A phenylalanine in a loop, next to an arginine, was the most distinctive residue of this site on an oxalate-binding protein from Eubacteriales. The binder was a nanobody, and both chains are numbered sequentially here, without an antibody numbering scheme. All interfaces were modelled, and their effects on binding were predicted rather than measured.

Target sequence: MPIFKEKNTMVAENRFGGNGSVVTTHVLDEELYNGQIKLYSMTTLKPGCSIGFHKHEGNTETYFILTGKGEYNDNGTITEVSANDSTFTADGESHGLANIGTEDLVFMALIVNNPK

Starting nanobody: QVQLVESGGGLVQAGGSLRLSCAASGYTVSKADNGWYRQAPGKERELVAGIDILLGSSYYADSVKGRFTISRDNAKNTVYLQMNSLKPEDTAVYYCAAQLSYQSPYKYWGQGTQVTVSS

In silico complex, binder last:
Amino acid sequence: MPIFKEKNTMVAENRFGGNGSVVTTHVLDEELYNGQIKLYSMTTLKPGCSIGFHKHEGNTETYFILTGKGEYNDNGTITEVSANDSTFTADGESHGLANIGTEDLVFMALIVNNPK
Amino acid sequence: QVQLVESGGGLVQAGGSLRLSCAASGYTVSKADNGWYRQAPGKERELVAGIDILLGSSYYADSVKGRFTISRDNAKNTVYLQMNSLKPEDTAVYYCAAQLSYQSPYKYWGQGTQVTVSS
């Protein structure tokens, strides 16, 4: 039963029109997503960085906040998220997340594809 | 040698349309994050539109939603920006940009093409 110690880390600049870098580390080898998962990651936003507001089509997304404080845009409603908060974005909904704190905002992201 | 070459800019009346092309070489557009940015005189460069390769979805600045469409032609290795219902406020130099690998935050930029929308 494999343990993944080395992981694929990606850095997207200005993702969805946000500020700065989005650092995404896949916590599983992508081949294990089995067509059911589009992304399962530990994601980091440094202070001032953000994921721009965007829509999910054909999938859903959950964040689970590990550390830090964020400004979460839930379909246009702005709210604050912090450690131990969970979010859910349904198929057809939109969201974004900005680090408004002084520490790294670290969270798990899970994107699940809709059943065929 | 990565190159991005914009074309299709010009002078157009308000309400008109233009299609910008970004011919890419040295990388495959279907394997990169591609976007369009613009810069008006005296202003900061701003996002116009992008295609996120991770989700495979297009996204737009609020100011252009419903009027502009980003697309790509993988066979021609080209990214497009269809601009409809143009306004004088859309006047700017338009740049295409690409992030080729998520292993680096580096973005490649084209030289820009001028779009001028007259009233």

At the start, the nanobody's CDR2 loop surrounded that phenylalanine, target Phe16, and its Asp52 formed a salt bridge with target Arg15. CDR3 lay along the target strand from Met10 to Glu13. Every substitution below was made in the nanobody, in the best design so far, called the working design.

## Variant 1: positions 55 and 59

Leu55 to Phe with Tyr59 to Glu produced much looser predicted binding than the starting design. Both original CDR2 residues had packed against target Phe16, with Leu55 also reaching Lys38 and His56. No reliable pose emerged. Extra bulk or a charge beside the Phe16 ring could have been responsible.

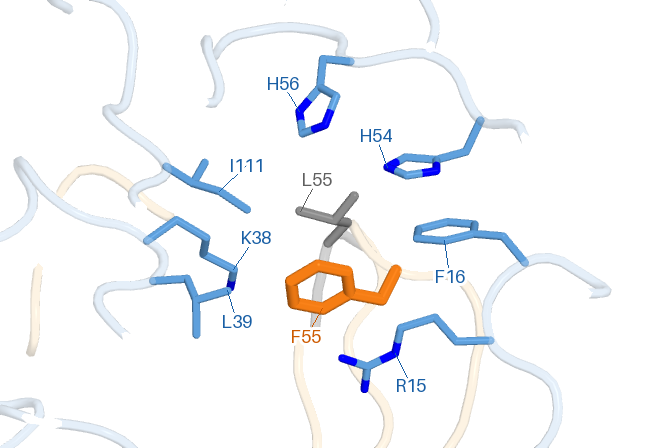
Leu55 to Phe near target Phe16, Lys38 and His56, with the old side chain gray, the new one orange and target residues blue. These views use one predicted model apiece and draw its polar contacts as dashes; the text counts only contacts that most of the models share.

## Variant 2: positions 59 and 101 to 103

With Tyr59 to Phe, Ser101 to Asp, Tyr102 to Leu and Gln103 to Lys applied, predicted binding was enhanced, and this became the working design. Phe59 still packed on target Phe16, so that contact needed no hydroxyl. In CDR3, Leu102 gave up packing on target Val11 and Ala12 but kept Met10 and the backbone-to-backbone hydrogen bond with Val11. Lys103 preserved the hydrogen bond to target Asn8, and position 101 still made no lasting contact. Binder Asp52 gained packing on Arg15. No single substitution could be credited.

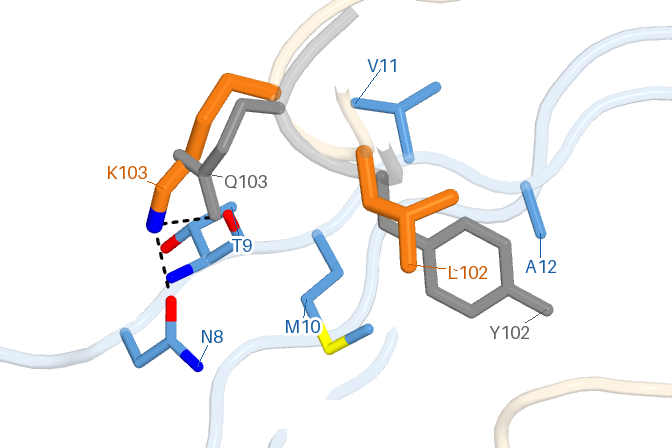
Tyr102 to Leu and Gln103 to Lys beside target Asn8 through Ala12.

## Variant 3: positions 57 and 99

As a result of Ser57 to Ile and Gln99 to Gly, predicted affinity decreased sharply. Ser57 had only grazed target Phe16, whereas Gln99 in CDR3 had hydrogen-bonded to the backbone of Val11 and Glu13. Glycine has no side chain to make those bonds, which may explain why the variant could not be placed confidently.

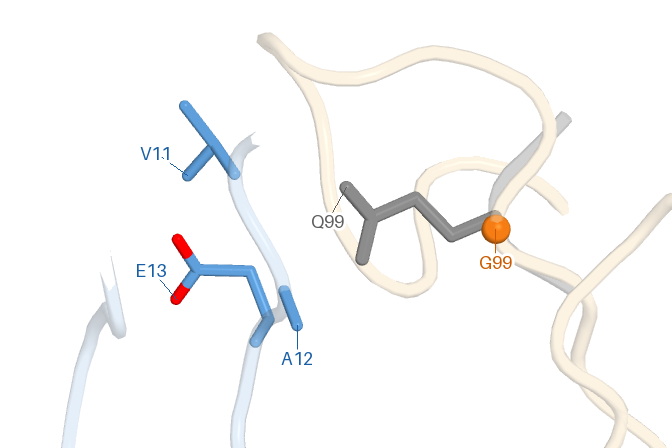
Gln99 to Gly near target Val11, Ala12 and Glu13, with the variant laid onto the earlier pose.

## Variant 4: positions 53 and 100

Ile53 to Leu and Leu100 to Val likely made the nanobody a tighter binder, and both were carried forward. Position 53 in CDR2 brushed target Met10 before and after, while position 100 in CDR3 never held a steady contact. The contacts did not explain the gain.

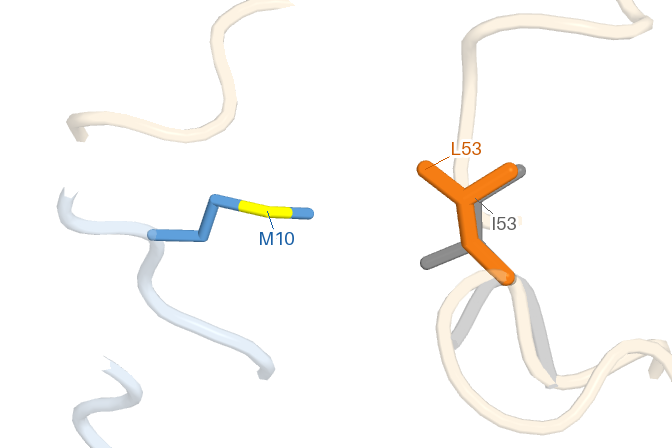
Ile53 to Leu beside target Met10.

## Variant 5: positions 55 and 99

This variant combined Leu55 to Val with Gln99 to Gly. Relative to the working design, predicted affinity was greatly lowered, and no dependable pose was found. Leu55 had been packing on target Phe16, His56 and Ile111. Shortening it while removing the Gln99 hydrogen bonds may have loosened both CDR loops at once.

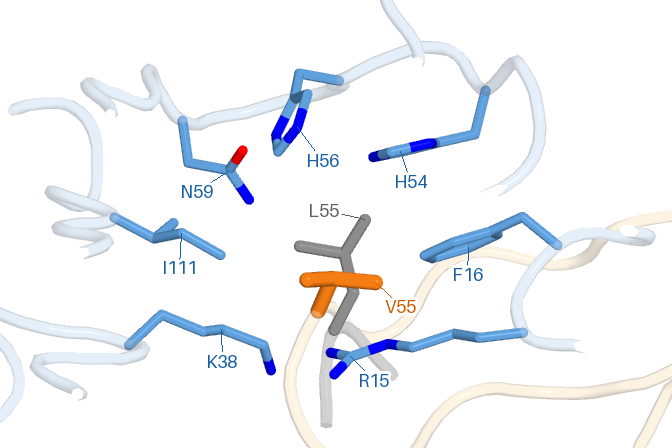
Leu55 to Val among target Phe16, His56 and Ile111.

## Variant 6: positions 99 and 107

Once Gln99 to Gly and Lys107 to Phe were in the sequence, predicted affinity was lower. The pose shifted. Phe107 in CDR3 covered target Val11 through Glu13, where lysine had touched only Glu13, and binder Asp33, Tyr37 and Leu47 gained contacts. However, Gly99 made no hydrogen bonds, and binder Leu102 lost both its Met10 packing and its backbone bond to Val11. The new contacts apparently could not compensate.

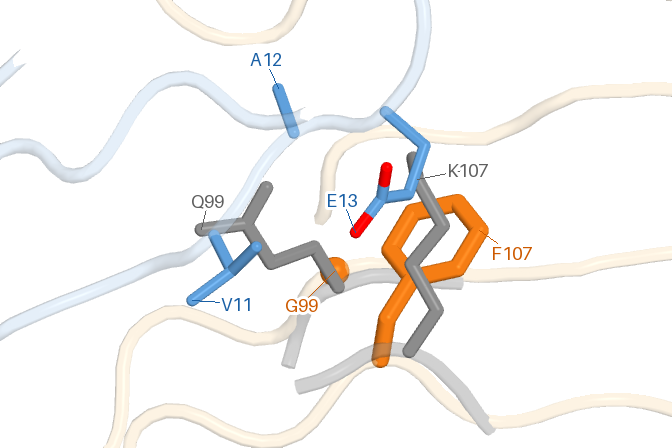
Lys107 to Phe and Gln99 to Gly near target Val11 through Glu13, with the old binder laid onto the new pose.

## Variant 7: positions 55 and 107

Leu55 to Val with Lys107 to Phe produced far looser predicted binding than the working design. The model gave no trustworthy pose, although Gln99 was intact. Valine may have fitted poorly against target Phe16, His56 and Ile111, but the loss of lysine beside Glu13 could not be ruled out here.

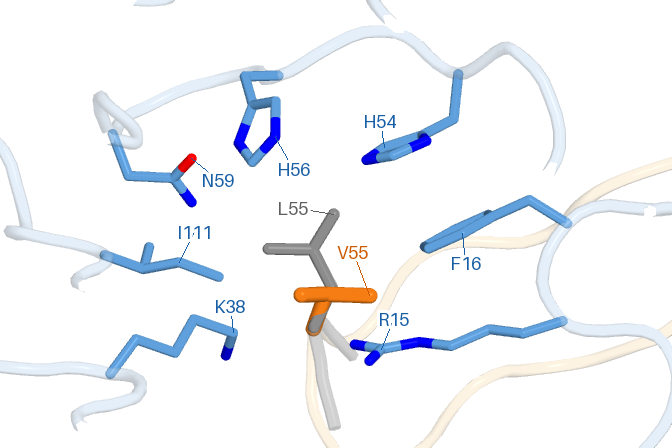
Leu55 to Val near target Phe16, His56 and Ile111.

## Variant 8: positions 52, 53, 99 and 102

With Asp52 to Ser, Leu53 to Ile, Gln99 to Ser and Leu102 to Phe applied, predicted binding was greatly reduced. The pose was uncertain. Ser52 could not form the salt bridge with target Arg15, and Ser99 was probably too short to reach the target backbone as glutamine had. The changes beside target Met10, at 53 and 102, could not be judged separately.

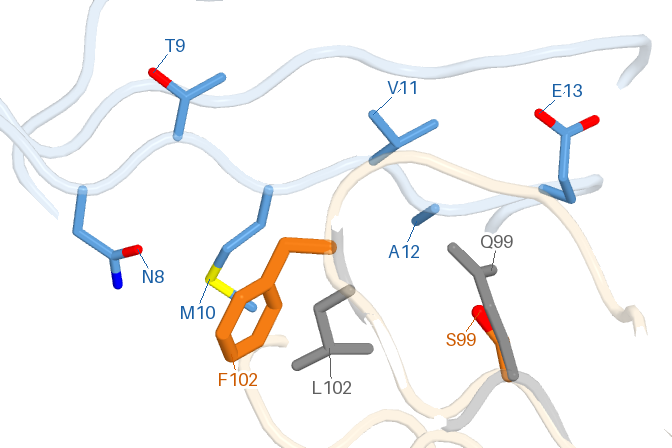
Leu102 to Phe and Gln99 to Ser along target Asn8 through Glu13, with the variant laid onto the earlier pose.

## Variant 9: positions 99 and 107

As a result of Gln99 to Trp and Lys107 to His, predicted affinity fell steeply. Trp99 packed on target Met10 through Ala12 and kept the hydrogen bond to Val11, though not to Glu13. His107 packed on Glu13 as lysine had. These contacts hardly explained so large a loss, although a rigid indole may suit this strand less well than a flexible amide.

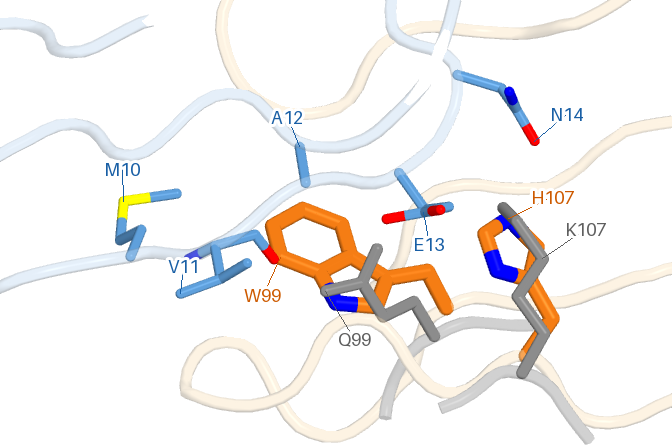
Gln99 to Trp and Lys107 to His beside target Met10 through Asn14.

## Variant 10: positions 33 and 57

Asp33 to Asn and Ser57 to Ile likely left binding neither tighter nor looser, and the working design stayed. Position 33 in CDR1 still only skimmed target Ala12. Ile57 now packed on Phe16 and binder Tyr37 bonded to Asn14, while binder Leu54 and Leu55 traded some contacts for others. Since Ile57 was tolerated here, Gly99 was the likelier cause of the loss in variant 3.

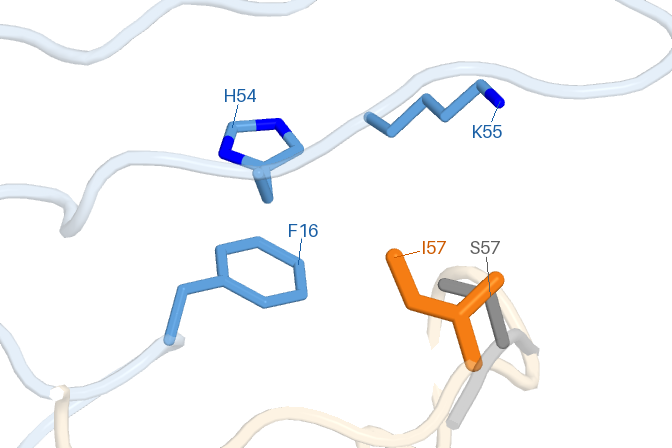
Ser57 to Ile near target Phe16, His54 and Lys55.

## Variant 11: positions 33 and 107

Here Asp33 to Asn was paired with Lys107 to Phe. Predicted affinity was raised, and this became the working design. Asn33 stayed marginal and Phe107 packed on target Glu13, perhaps against the nonpolar part of its side chain. Binder Tyr37 gained a hydrogen bond to target Asn14, Leu55 reached Lys38 and Phe59 reached Gly17, while Gln99 lost its bond to Glu13.

Asn33 had brought no gain in variant 10, which pointed toward Phe107 without isolating it. The losses in variants 6 and 7 now looked more attributable to Gly99 and Val55.

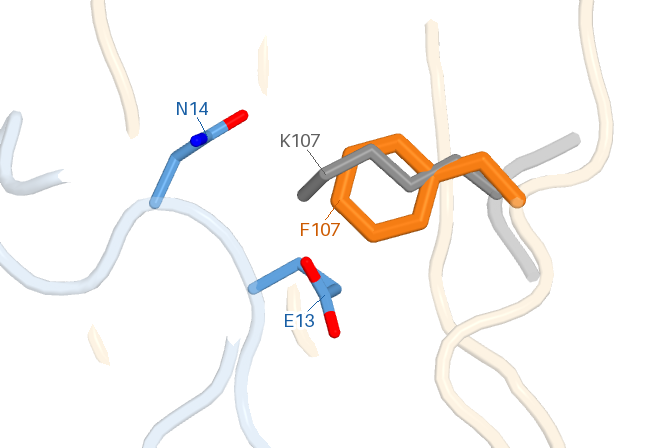
Lys107 to Phe beside target Glu13 and Asn14.

## Variant 12: positions 102 and 105

Once Leu102 to Tyr and Pro105 to Leu were in the sequence, predicted affinity was lower. Tyr102 kept target Met10 but lost the backbone bond to Val11, and Leu105 packed on Val11 where proline had met Glu13. Binder Lys103 lost its bonds to Asn8 and Thr9, though Gln99 regained Glu13. Tyrosine had made the Val11 bond in the starting design, so losing the rigid proline may have disturbed CDR3.

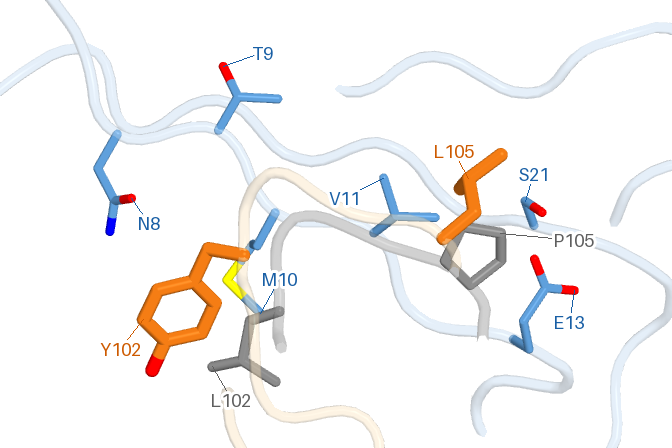
Leu102 to Tyr and Pro105 to Leu near target Asn8 through Val11 and Glu13.

## Variant 13: positions 55, 102, 104 and 107

Leu55 to Ile, Leu102 to Ile, Ser104 to Ala and Phe107 to His produced looser predicted binding than the working design. Ile55 kept target Phe16 and Lys38, adding a backbone hydrogen bond to the latter, but lost His56. Binder Phe59 also lost Gly17. The three CDR3 replacements retained their contacts, so the cause was unclear, though isoleucine's earlier branching may have altered the fit at 55.

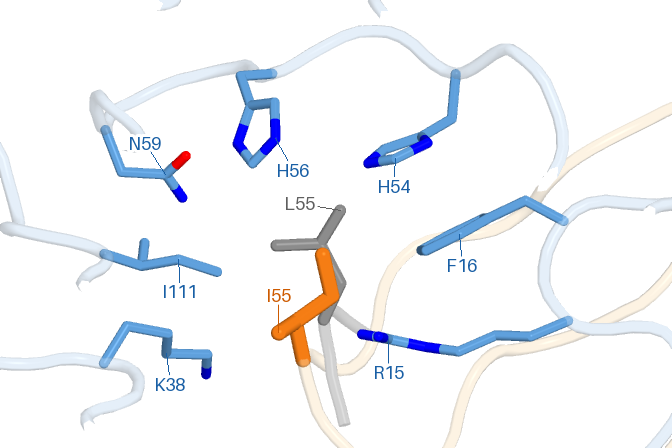
Leu55 to Ile near target Phe16, Lys38 and His56.

## Variant 14: positions 55 and 99

With Leu55 to Val and Gln99 to Gly applied to the newer working design, predicted binding was again greatly reduced. Val55 still touched target Phe16 and His56 but exchanged Lys38 for His54. Gly99 lost the hydrogen bond to Val11, and binder Leu102 let go of Met10 and Val11, as in variant 6. This repetition suggested that Gln99 helped hold CDR3 against the strand.

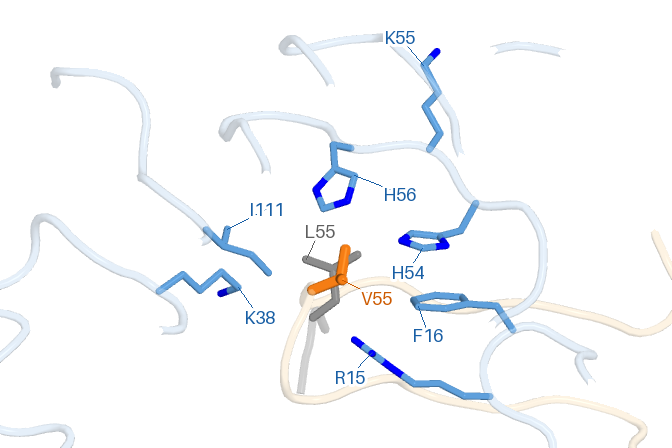
Leu55 to Val among target Phe16, Lys38, His54 and His56.

## Variant 15: positions 55 and 59

As a result of Leu55 to Glu and Phe59 to His, predicted affinity dropped sharply, with no convincing pose. Two nonpolar residues that had packed on target Phe16 became polar. Any attraction between Glu55 and target Lys38 apparently failed to make up for that.

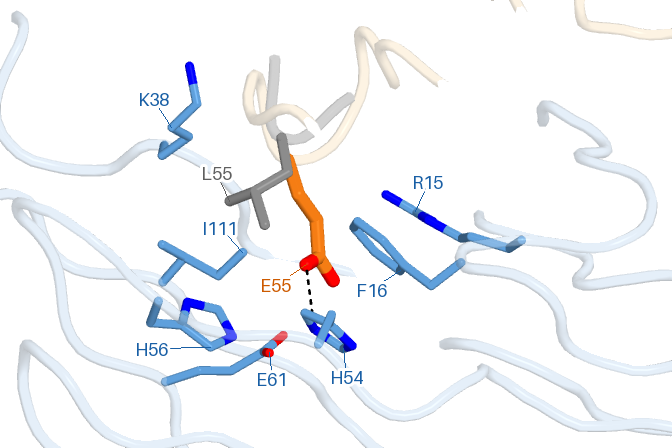
Leu55 to Glu near target Arg15, Phe16, Lys38 and His56.

## Variant 16: positions 55 and 59

Leu55 to Lys and Phe59 to Ser likely made the nanobody a much looser binder, again without a reliable pose. Lysine brought a positive charge near target Lys38, and serine removed the ring that had covered Phe16 and Gly17. Losses with either charge at 55 were consistent with a preference for nonpolar packing, although position 59 changed both times.

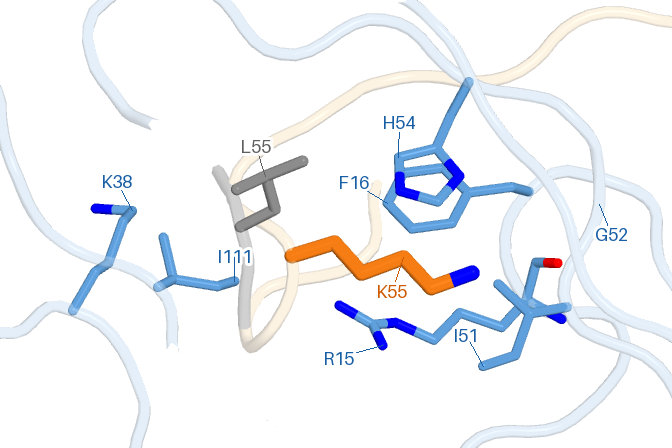
Leu55 to Lys near target Arg15, Phe16 and Lys38, with the variant laid onto the earlier pose.

## What the predictions favored

The best design was variant 11, which also carried the substitutions of variants 2 and 4. It was predicted to bind far better than the starting nanobody, with a confidently modelled interface.

Final nanobody: QVQLVESGGGLVQAGGSLRLSCAASGYTVSKANNGWYRQAPGKERELVAGIDLLLGSSFYADSVKGRFTISRDNAKNTVYLQMNSLKPEDTAVYYCAAQVDLKSPYFYWGQGTQVTVSS

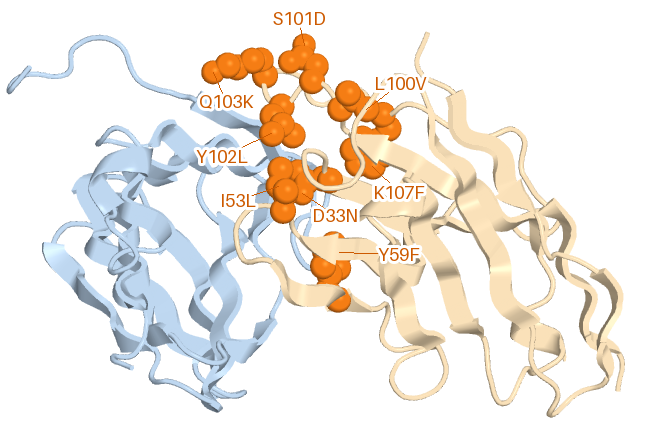
The whole final complex, with the target pale blue, the nanobody pale orange and side chains that differ from the start as orange spheres.

Around target Phe16, the predictions favored leucine at binder position 55 and an aromatic ring at 59, with Asp52 paired to Arg15, Leu54 packed beside it and framework Tyr37 bonded to Asn14. Along the target strand, they favored Gln99 and the backbone of Leu102 hydrogen-bonding to Val11, Lys103 reaching Asn8 and Thr9, and Pro105 and Phe107 packing on Glu13.

Every variant that replaced Leu55 or Gln99 fared worse, though neither was ever changed alone. The predictions therefore argued against resizing those side chains, placing charged or small polar residues at 55 and 59, or trading the backbone hydrogen bonds to Val11 for extra packing.